User: The target is an SCP2 domain-containing protein from Actinomycetes.

Target sequence: MTADVTMKAAPTAPGFLTEEWAEDVRRALNAGPDEEARAAKLPNYWRWIEGVRSAYSYSWALGVVGLPDGQDSSAYLHVDWQDGQCVKAAVLGPAQPADVAADYVLRGGLASWQRLLSNECDPRRVVMYRELRLEKGDTLAFFQGIYFFAEAIGMLSKVPVRL

Starting nanobody binder, numbered sequentially along the chain: EVQLQASGGGLVQPGGSLRLSCAASGIDIDLNPMSWYRQAPGKQREVVATIITDDSTAYQDSVEGRFTISRDMAKNTVYLQMNSLKPEDTAVYFCNAIVGGIDINEYWGQGTQVTVSS

Co-folded model of the target and the binder:
């Protein structure tokens, strides 16, 4: 058996839509962009993002539709922001957007989620090009803060996940 | 240099229509939030409508169904079509852009007066 040290040091990534994955997302959201990502922008870019994030106290439900086992099968990653910190992340089962207990509900198809999670393109484009679409929440506020949403949702591409 | 030039204001009777224009230079208006704000005398400036893409628009409740925000990418211009105008729509209207790229900056145009009066 080769690579015994390597196999012990290379943990299996959590499955998509598991509570372990949701907790890893929470940690990534709180860690924020790495040094390379920060260097790719001017400092005022990050000051603007921080200006939105620093007192942010709303919840999001980020939904996937078109899951196996049914045309309307869905699930949600629910995250709670409190004063700019993601204090909780959890997976919710199927629900209609209006029935999800979150301030903002965004939904997108499985293919869009796979592109986001596989890092096949700039993950912020999933928000900016409406592949995840707002289906509940204050739409004016969402558009006014959209670069914060795009950066935060884009962090999901940095979270190891088994699809 | 980013510049926003708003125009098209005027005096109209209640129930009338106006079309505001915001010509942008120094930016591509694709995927940047472009907004119309208004400020009535003695009141705070408030957002009226925002557009990011042709099918991604948002409106203040008091104008939804009456106002339409749109854009013309060839002219790099954002419009606000205002129908069924009411006296309470009287304000100075400003266009606004939140421009993202290597940086994020907010830009304001000069205001254009809209007056709805008999």
């Amino acid at each position: 058996m080769t690579a015994d040290v390597t196999m012990k040091a290379a943990p299996t990534a959590p499955g998509f839509l598991t509570e372990e994955w949701a907790e890893d997302v929470r940690r990534a959201l709180n860690a924020g962009p790495d040094e390379e990502a920060r260097a790719a922008k001017l400092p005022n870019y990050w000051r603007w993002i921080e200006g939105v994030r620093s007192a942010y106290s709303y919840s999001w439900a980020l939904g996937v539709v078109g899951l196996p086992d049914g045309q309307d099968s869905s699930a949600y990653l629910h995250v709670d922001w409190q004063d700019g910190q993601c204090v909780k992340a959890a997976v919710l089962g199927p629900a209609q957007p209006a029935d999800v207990a979150a301030d903002y509900v965004l939904r997108g198809g499985l293919a869009s989620w796979q592109r986001l999670l596989s890092n096949e393109c700039d993950p912020r484009r999933v928000v900016m090009y409406r592949e995840l679409r707002l289906e509940k929440g204050d739409t004016l506020a969402f558009f006014q803060g959209i670069y914060f949403f795009a950066e935060a949702i884009g962090m999901l591409s940095k979270v190891p996940v088994r699809l | 240099e980013v510049q926003l030039q708003a125009s098209g204001g005027g005096l109209v009777q209640p129930g009338g229509s106006l079309r505001l224009s915001c010509a942008a230079s120094g930016i591509d208006i694709d995927l940047n939030p472009m907004s119309w704000y208004r400020q009535a005398p003695g009141k705070q400036r408030e957002v009226v409508a925002t557009i990011i893409t042709d099918d991604s628009t948002a409106y203040q409740d008091s104008v939804e169904g009456r106002f339409t925000i749109s854009r013309d990418m060839a002219k790099n211009t954002v419009y606000l079509q205002m129908n069924s105008l009411k006296p309470e729509d009287t304000a100075v209207y400003f266009c606004n852009a939140i421009v993202g790229g290597i940086d994020i900056n907010e830009y304001w145009g000069q205001g254009t007066q809209v007056t709805v009066s008999s």

All structures and binding effects discussed here are predictions, not experimental findings.

For the first step, do the binder edits Ala58 to Val and Tyr59 to Phe make it stick better?

Advisor: No, predicted binding is far worse, so the starting design remains the reference. In CDR2, Ala58 rests against target Thr139, Leu140 and Phe143, whereas valine reaches only Thr139. Position 59 loses its faint contact with target Leu140. The binder shifts and drops hydrogen bonds to target Gln144 and Tyr147, perhaps because the branched valine needs more room.

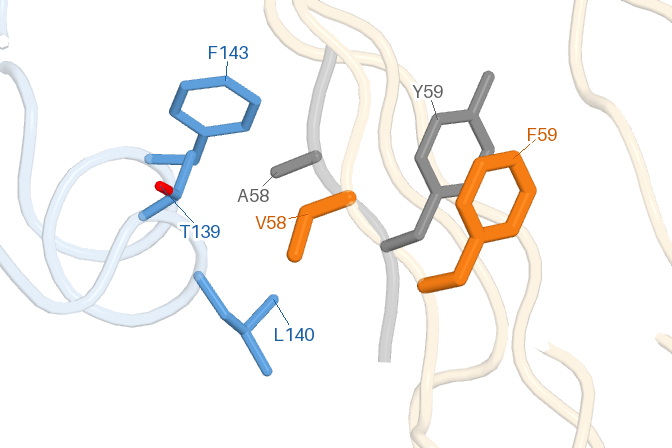
Ala58 to Val and Tyr59 to Phe, with old side chains gray, new ones orange, and target Thr139, Leu140 and Phe143 blue. These views use one predicted model apiece and draw its polar contacts as dashes; the discussion ignores those that don't recur across predictions.

User: Is Ser56 to Trp with Ile102 to Met bad news for binding?

Advisor: Yes, the prediction is very bad news. Serine touches target Arg130, while tryptophan spreads over a largely hydrophobic patch around it. But the binder moves, and in CDR3, methionine only grazes target Trp48, giving up isoleucine's packing on target Lys41 and Leu42 and its backbone bond to the latter.

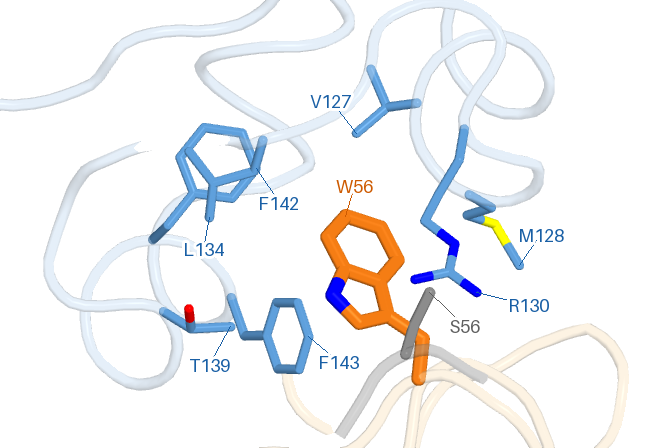
Ser56 to Trp beside target Val127, Met128, Arg130, Leu134, Phe142 and Phe143.

User: Explain briefly how Pro33 to Trp with Asp103 to Met changes binding.

Advisor: It severely erodes predicted binding. Pro33 in CDR1 lies against target Ile146 and Tyr147, and Asp103 in CDR3 hydrogen-bonds to target Asn44 and the Tyr45 backbone. The variant cannot be placed reliably, so crowding by tryptophan and lost polar bonds are only plausible causes.

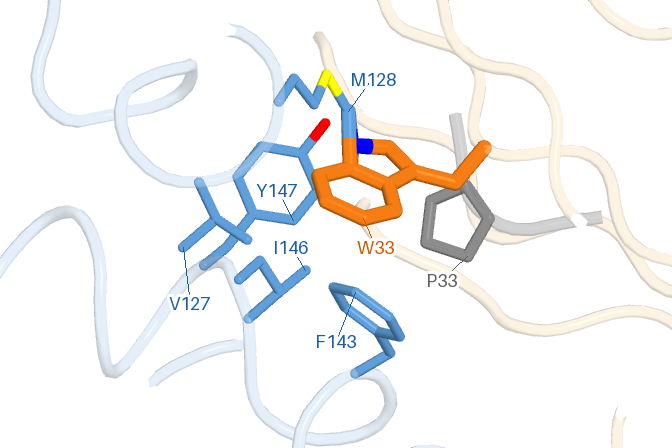
Pro33 to Trp near target Met128, Phe143, Ile146 and Tyr147.

User: Would Gly101 to Asn with Asn105 to Tyr be a step backward?

Advisor: Yes, modelled binding worsens greatly. Position 101 in CDR3 keeps its backbone bond to target Lys41, but Tyr105 merely brushes target Asn44, where asparagine makes a hydrogen bond. That loss may matter, as may the loss of glycine's flexibility.

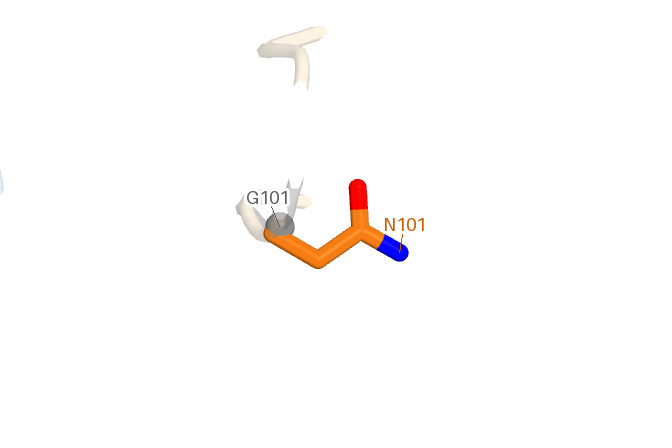
Gly101 to Asn on the binder.

User: Does Pro33 to Val with Thr50 to Tyr weaken or strengthen binding?

Advisor: It sharply weakens predicted binding. Valine loosens proline's contact with target Ile146 and Tyr147. Tyr50 in CDR2 keeps threonine's bond to target Gln144 and adds packing, but binder Ser35 and Tyr37 lose their bonds to that glutamine, and binder Ile98 its bond to target Tyr147. The large ring may disturb this polar cluster.

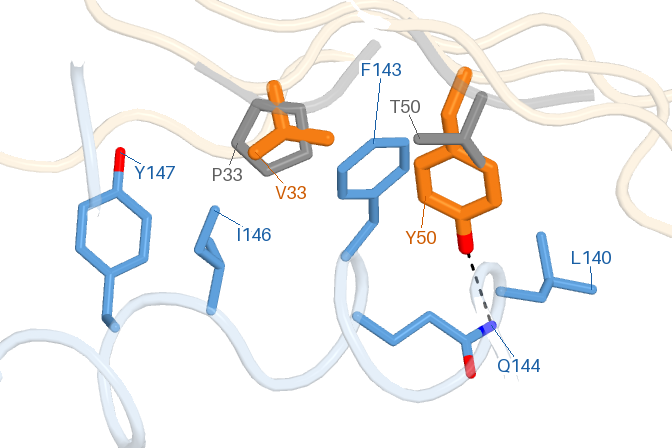
Thr50 to Tyr and Pro33 to Val with target Leu140, Phe143, Gln144, Ile146 and Tyr147.

User: Up, down or flat: where does binding go with Asp103 to Leu and Ile104 to Tyr?

Advisor: Far down, in the prediction, with no dependable bound structure. Leucine cannot make aspartate's side-chain hydrogen bonds, and tyrosine may not fit where Ile104 nestles among target Tyr45, Trp48, Ile49 and Tyr147. Either CDR3 edit could be responsible.

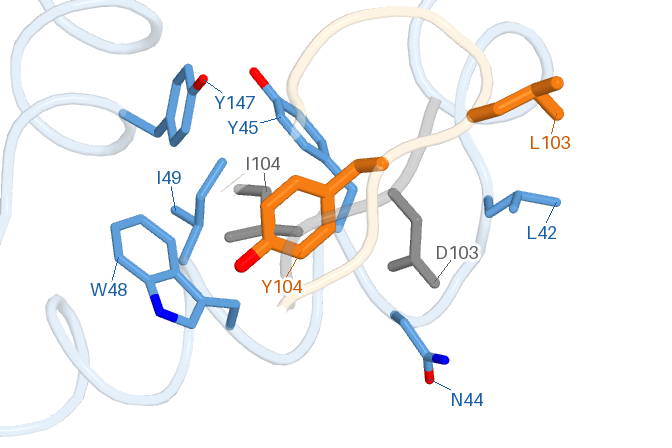
Ile104 to Tyr and Asp103 to Leu with target Leu42, Asn44, Tyr45, Trp48, Ile49 and Tyr147.

User: Does Ser35 to Gly make the binder stick better?

Advisor: No, computed binding is much worse. Removing this CDR1 hydroxyl removes its hydrogen bond to target Gln144, and binder Thr50 loses its bond there too. As a lone edit, it suggests that the network around this glutamine matters.

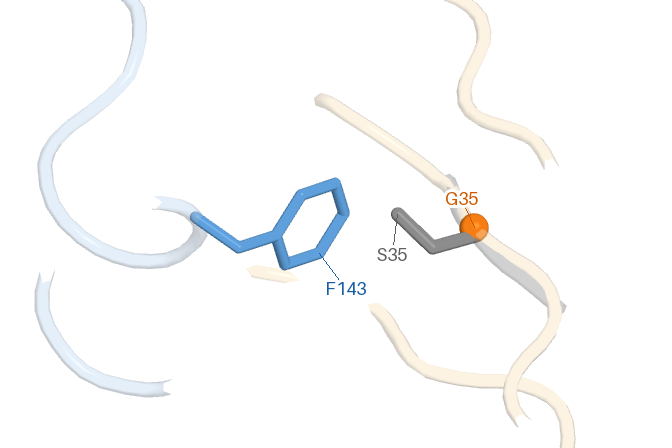
Ser35 to Gly near target Phe143, with the old binder laid onto the new pose.

User: Is Asp54 to Ser bad news for binding?

Advisor: No, it is predicted to be good news, and this variant becomes the reference. Neither side chain at this CDR2 position contacts the target steadily. Binder Gly100 gains a backbone hydrogen bond to target Arg124, but local contacts do not explain the improvement.

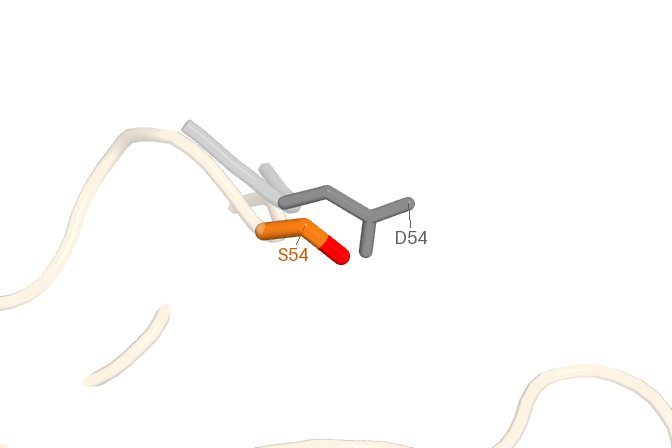
Asp54 to Ser on the binder.

User: How does Ser56 to Glu with Ile98 to Leu change binding?

Advisor: It erodes expected binding badly. In the reference, Ser56 touches target Phe143, while Ile98 in CDR3 leans on target Trp48 and Tyr147 and bonds to the latter through its backbone. Charge beside an aromatic ring or altered branching could hurt, but the variant's placement is too uncertain to tell.

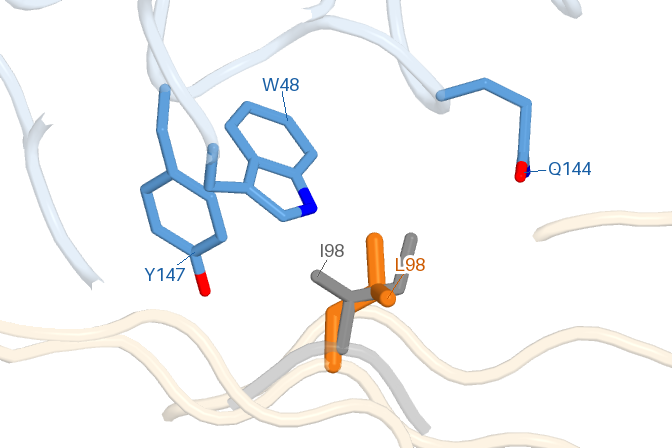
Ile98 to Leu, laid onto the reference pose, with target Trp48, Gln144 and Tyr147.

User: Would Ile98 to Phe set the binder back?

Advisor: Yes, predicted binding worsens greatly. Phenylalanine keeps isoleucine's contacts, yet binder Pro33, Gly101 and Ile104 lose theirs with target Ile146, Lys41 and Ile49, respectively. The ring seems to fit at its neighbours' expense.

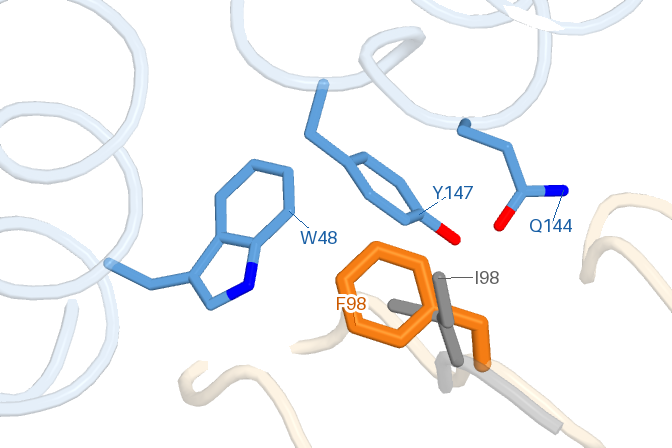
Ile98 to Phe beside target Trp48, Gln144 and Tyr147.

User: Does Ile52 to Trp with Ile104 to Tyr weaken or strengthen binding?

Advisor: It greatly weakens modelled binding, leaving no trustworthy pose. Ile52 in CDR2 sits against target Met128, Phe143 and Ile146, and Ile104 occupies the patch around target Trp48. Both sites are hydrophobic, but one or both may lack room for an aromatic ring.

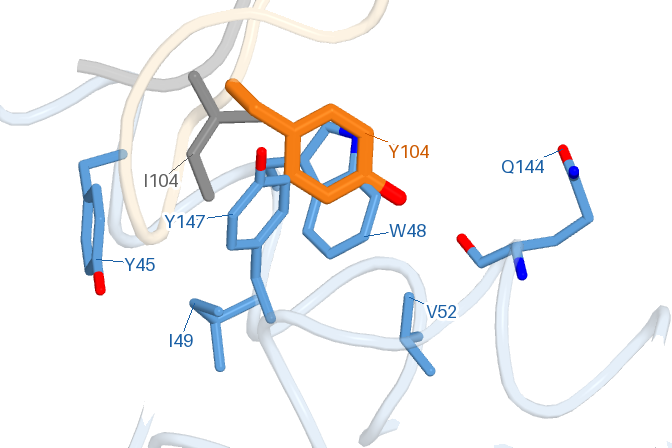
Ile104 to Tyr, laid onto the reference pose, with target Tyr45, Trp48, Ile49 and Tyr147.

User: Up, down or flat for Ala58 to Trp?

Advisor: Predicted binding goes steeply down. Tryptophan touches the same target residues as alanine, but the binder shifts. Binder Asp30 gains a salt bridge to target Arg125, while losses include binder Ser35's bond to target Gln144 and binder Pro33's packing on target Ile146. Alongside the valine variant, this suggests position 58 should stay small.

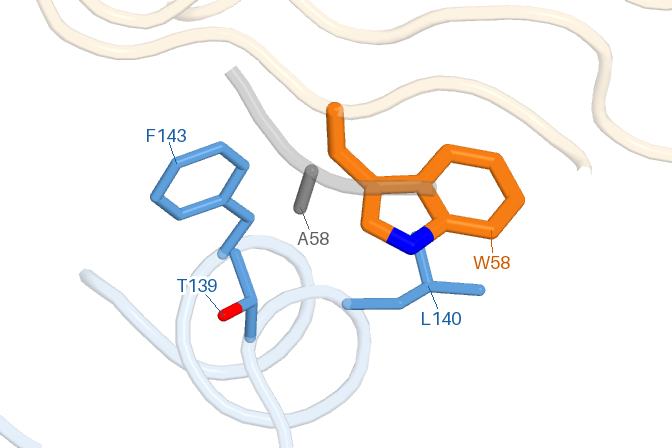
Ala58 to Trp with target Thr139, Leu140 and Phe143.

User: Do Asp28 to Ile and Leu31 to Gly make the binder stick better?

Advisor: Yes, predicted binding improves, and both CDR1 edits join Ser54 in the reference. Position 28 has no stable target contact before or after. Leu31 presses on target Met128 and Tyr129, which glycine only skims, and binder Asp30 gains a hydrogen bond to that tyrosine. Glycine may let the loop settle differently, though neither edit is tested alone.

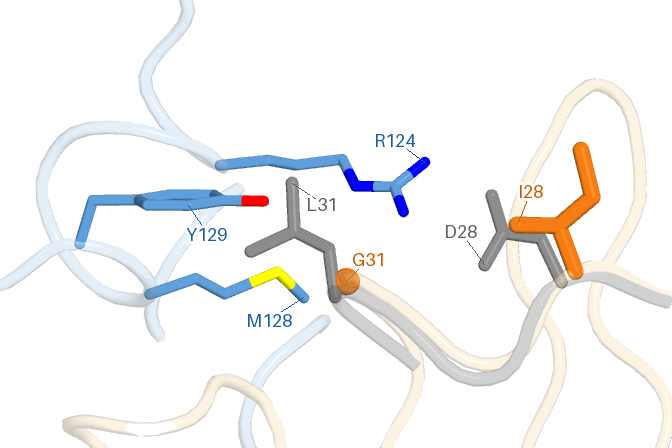
Leu31 to Gly and Asp28 to Ile with target Arg124, Met128 and Tyr129.

User: On this reference, is Ile98 to Phe bad news?

Advisor: Yes, computed binding is worse. Phenylalanine keeps the contact with target Trp48 and the backbone bond to target Tyr147, but no longer packs against that tyrosine. Binder Ser35 and Ser56 lose their bonds to target Gln144 and Met128, again suggesting too much bulk.

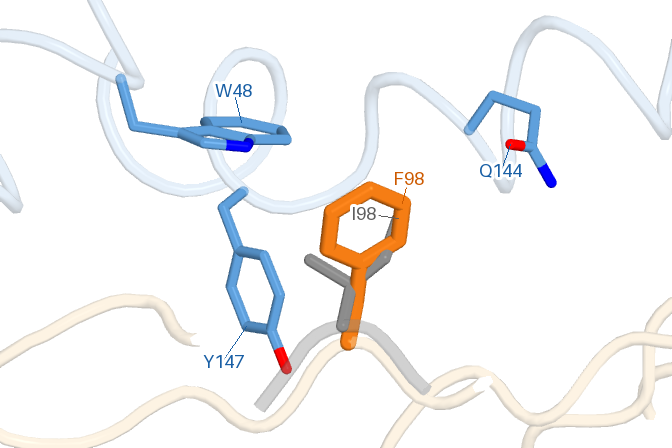
Ile98 to Phe with target Trp48, Gln144 and Tyr147.

User: Explain briefly how Thr53 to Pro changes binding.

Advisor: It leaves predicted binding about as is, so the reference stands. In CDR2, proline keeps threonine's contact with target Tyr129 and adds target Met128, whose backbone now bonds to binder Ser54. Binder Asp30 and Ser56 lose their hydrogen bonds, so the changes may cancel.

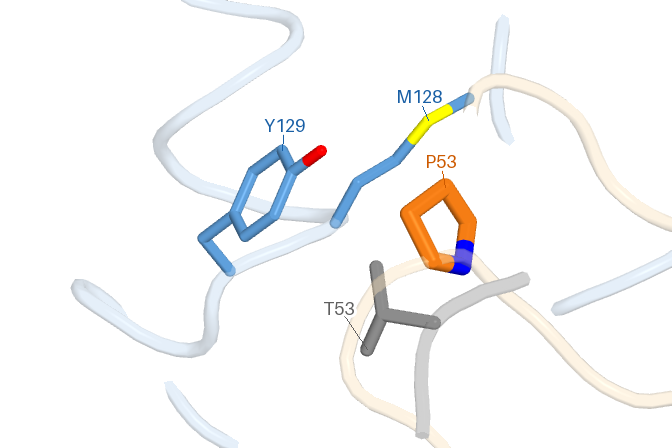
Thr53 to Pro beside target Met128 and Tyr129.

User: Would Thr53 to Pro with Gly101 to Asp be a step backward?

Advisor: No, the prediction is more like standing still, and neither edit is kept. The same gains appear around target Met128, while binder Asp30 and Asn32 lose their bonds to target Tyr129 and Tyr147. Aspartate preserves glycine's backbone bond to target Lys41, so that contact apparently does not require glycine.

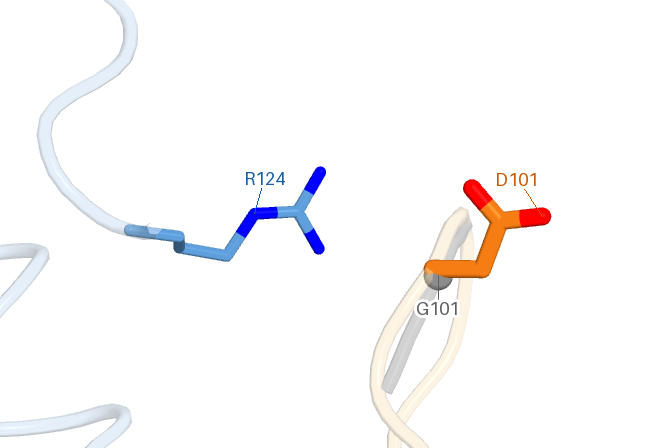
Gly101 to Asp near target Arg124.

User: Which design comes out best, and what does this target want from a binder?

Advisor: The best predicted binder carries Asp28 to Ile, Leu31 to Gly and Asp54 to Ser, and its interface is modelled with confidence.

Final sequence: EVQLQASGGGLVQPGGSLRLSCAASGIIIDGNPMSWYRQAPGKQREVVATIITSDSTAYQDSVEGRFTISRDMAKNTVYLQMNSLKPEDTAVYFCNAIVGGIDINEYWGQGTQVTVSS

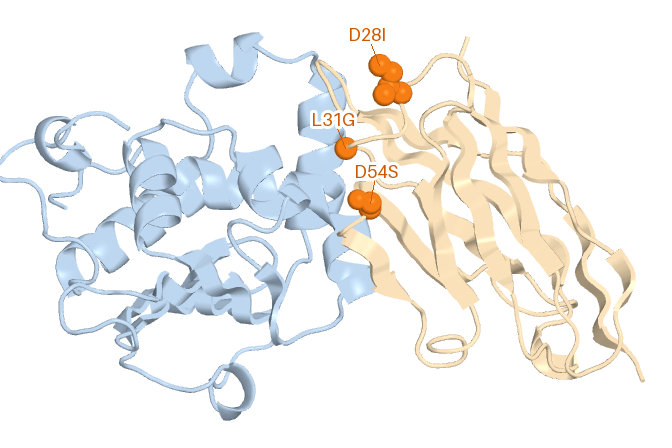
The whole final complex, with the target pale blue, the binder pale orange and side chains that differ from the start as orange spheres.

The predictions favor hydroxyl groups at binder Ser35, Tyr37 and Thr50, all bonding to target Gln144. Around them, they favor compact nonpolar side chains: binder Pro33, Val47, Ile52 and Ala58 along the target's helical face from Thr139 to Tyr147, and binder Ile98 and Ile104 against target Trp48 and Tyr147. They also favor keeping binder Ile102's backbone bond to target Leu42 and a hydrogen-bonding side chain at binder position 103 for target Asn44.

The predicted gains come at the edge of this interface, in variants that shed an aspartate with no steady target contact. What to avoid is extra bulk in the core, especially at binder positions 58 and 98, and edits that add packing at the cost of the hydrogen bonds to target Gln144.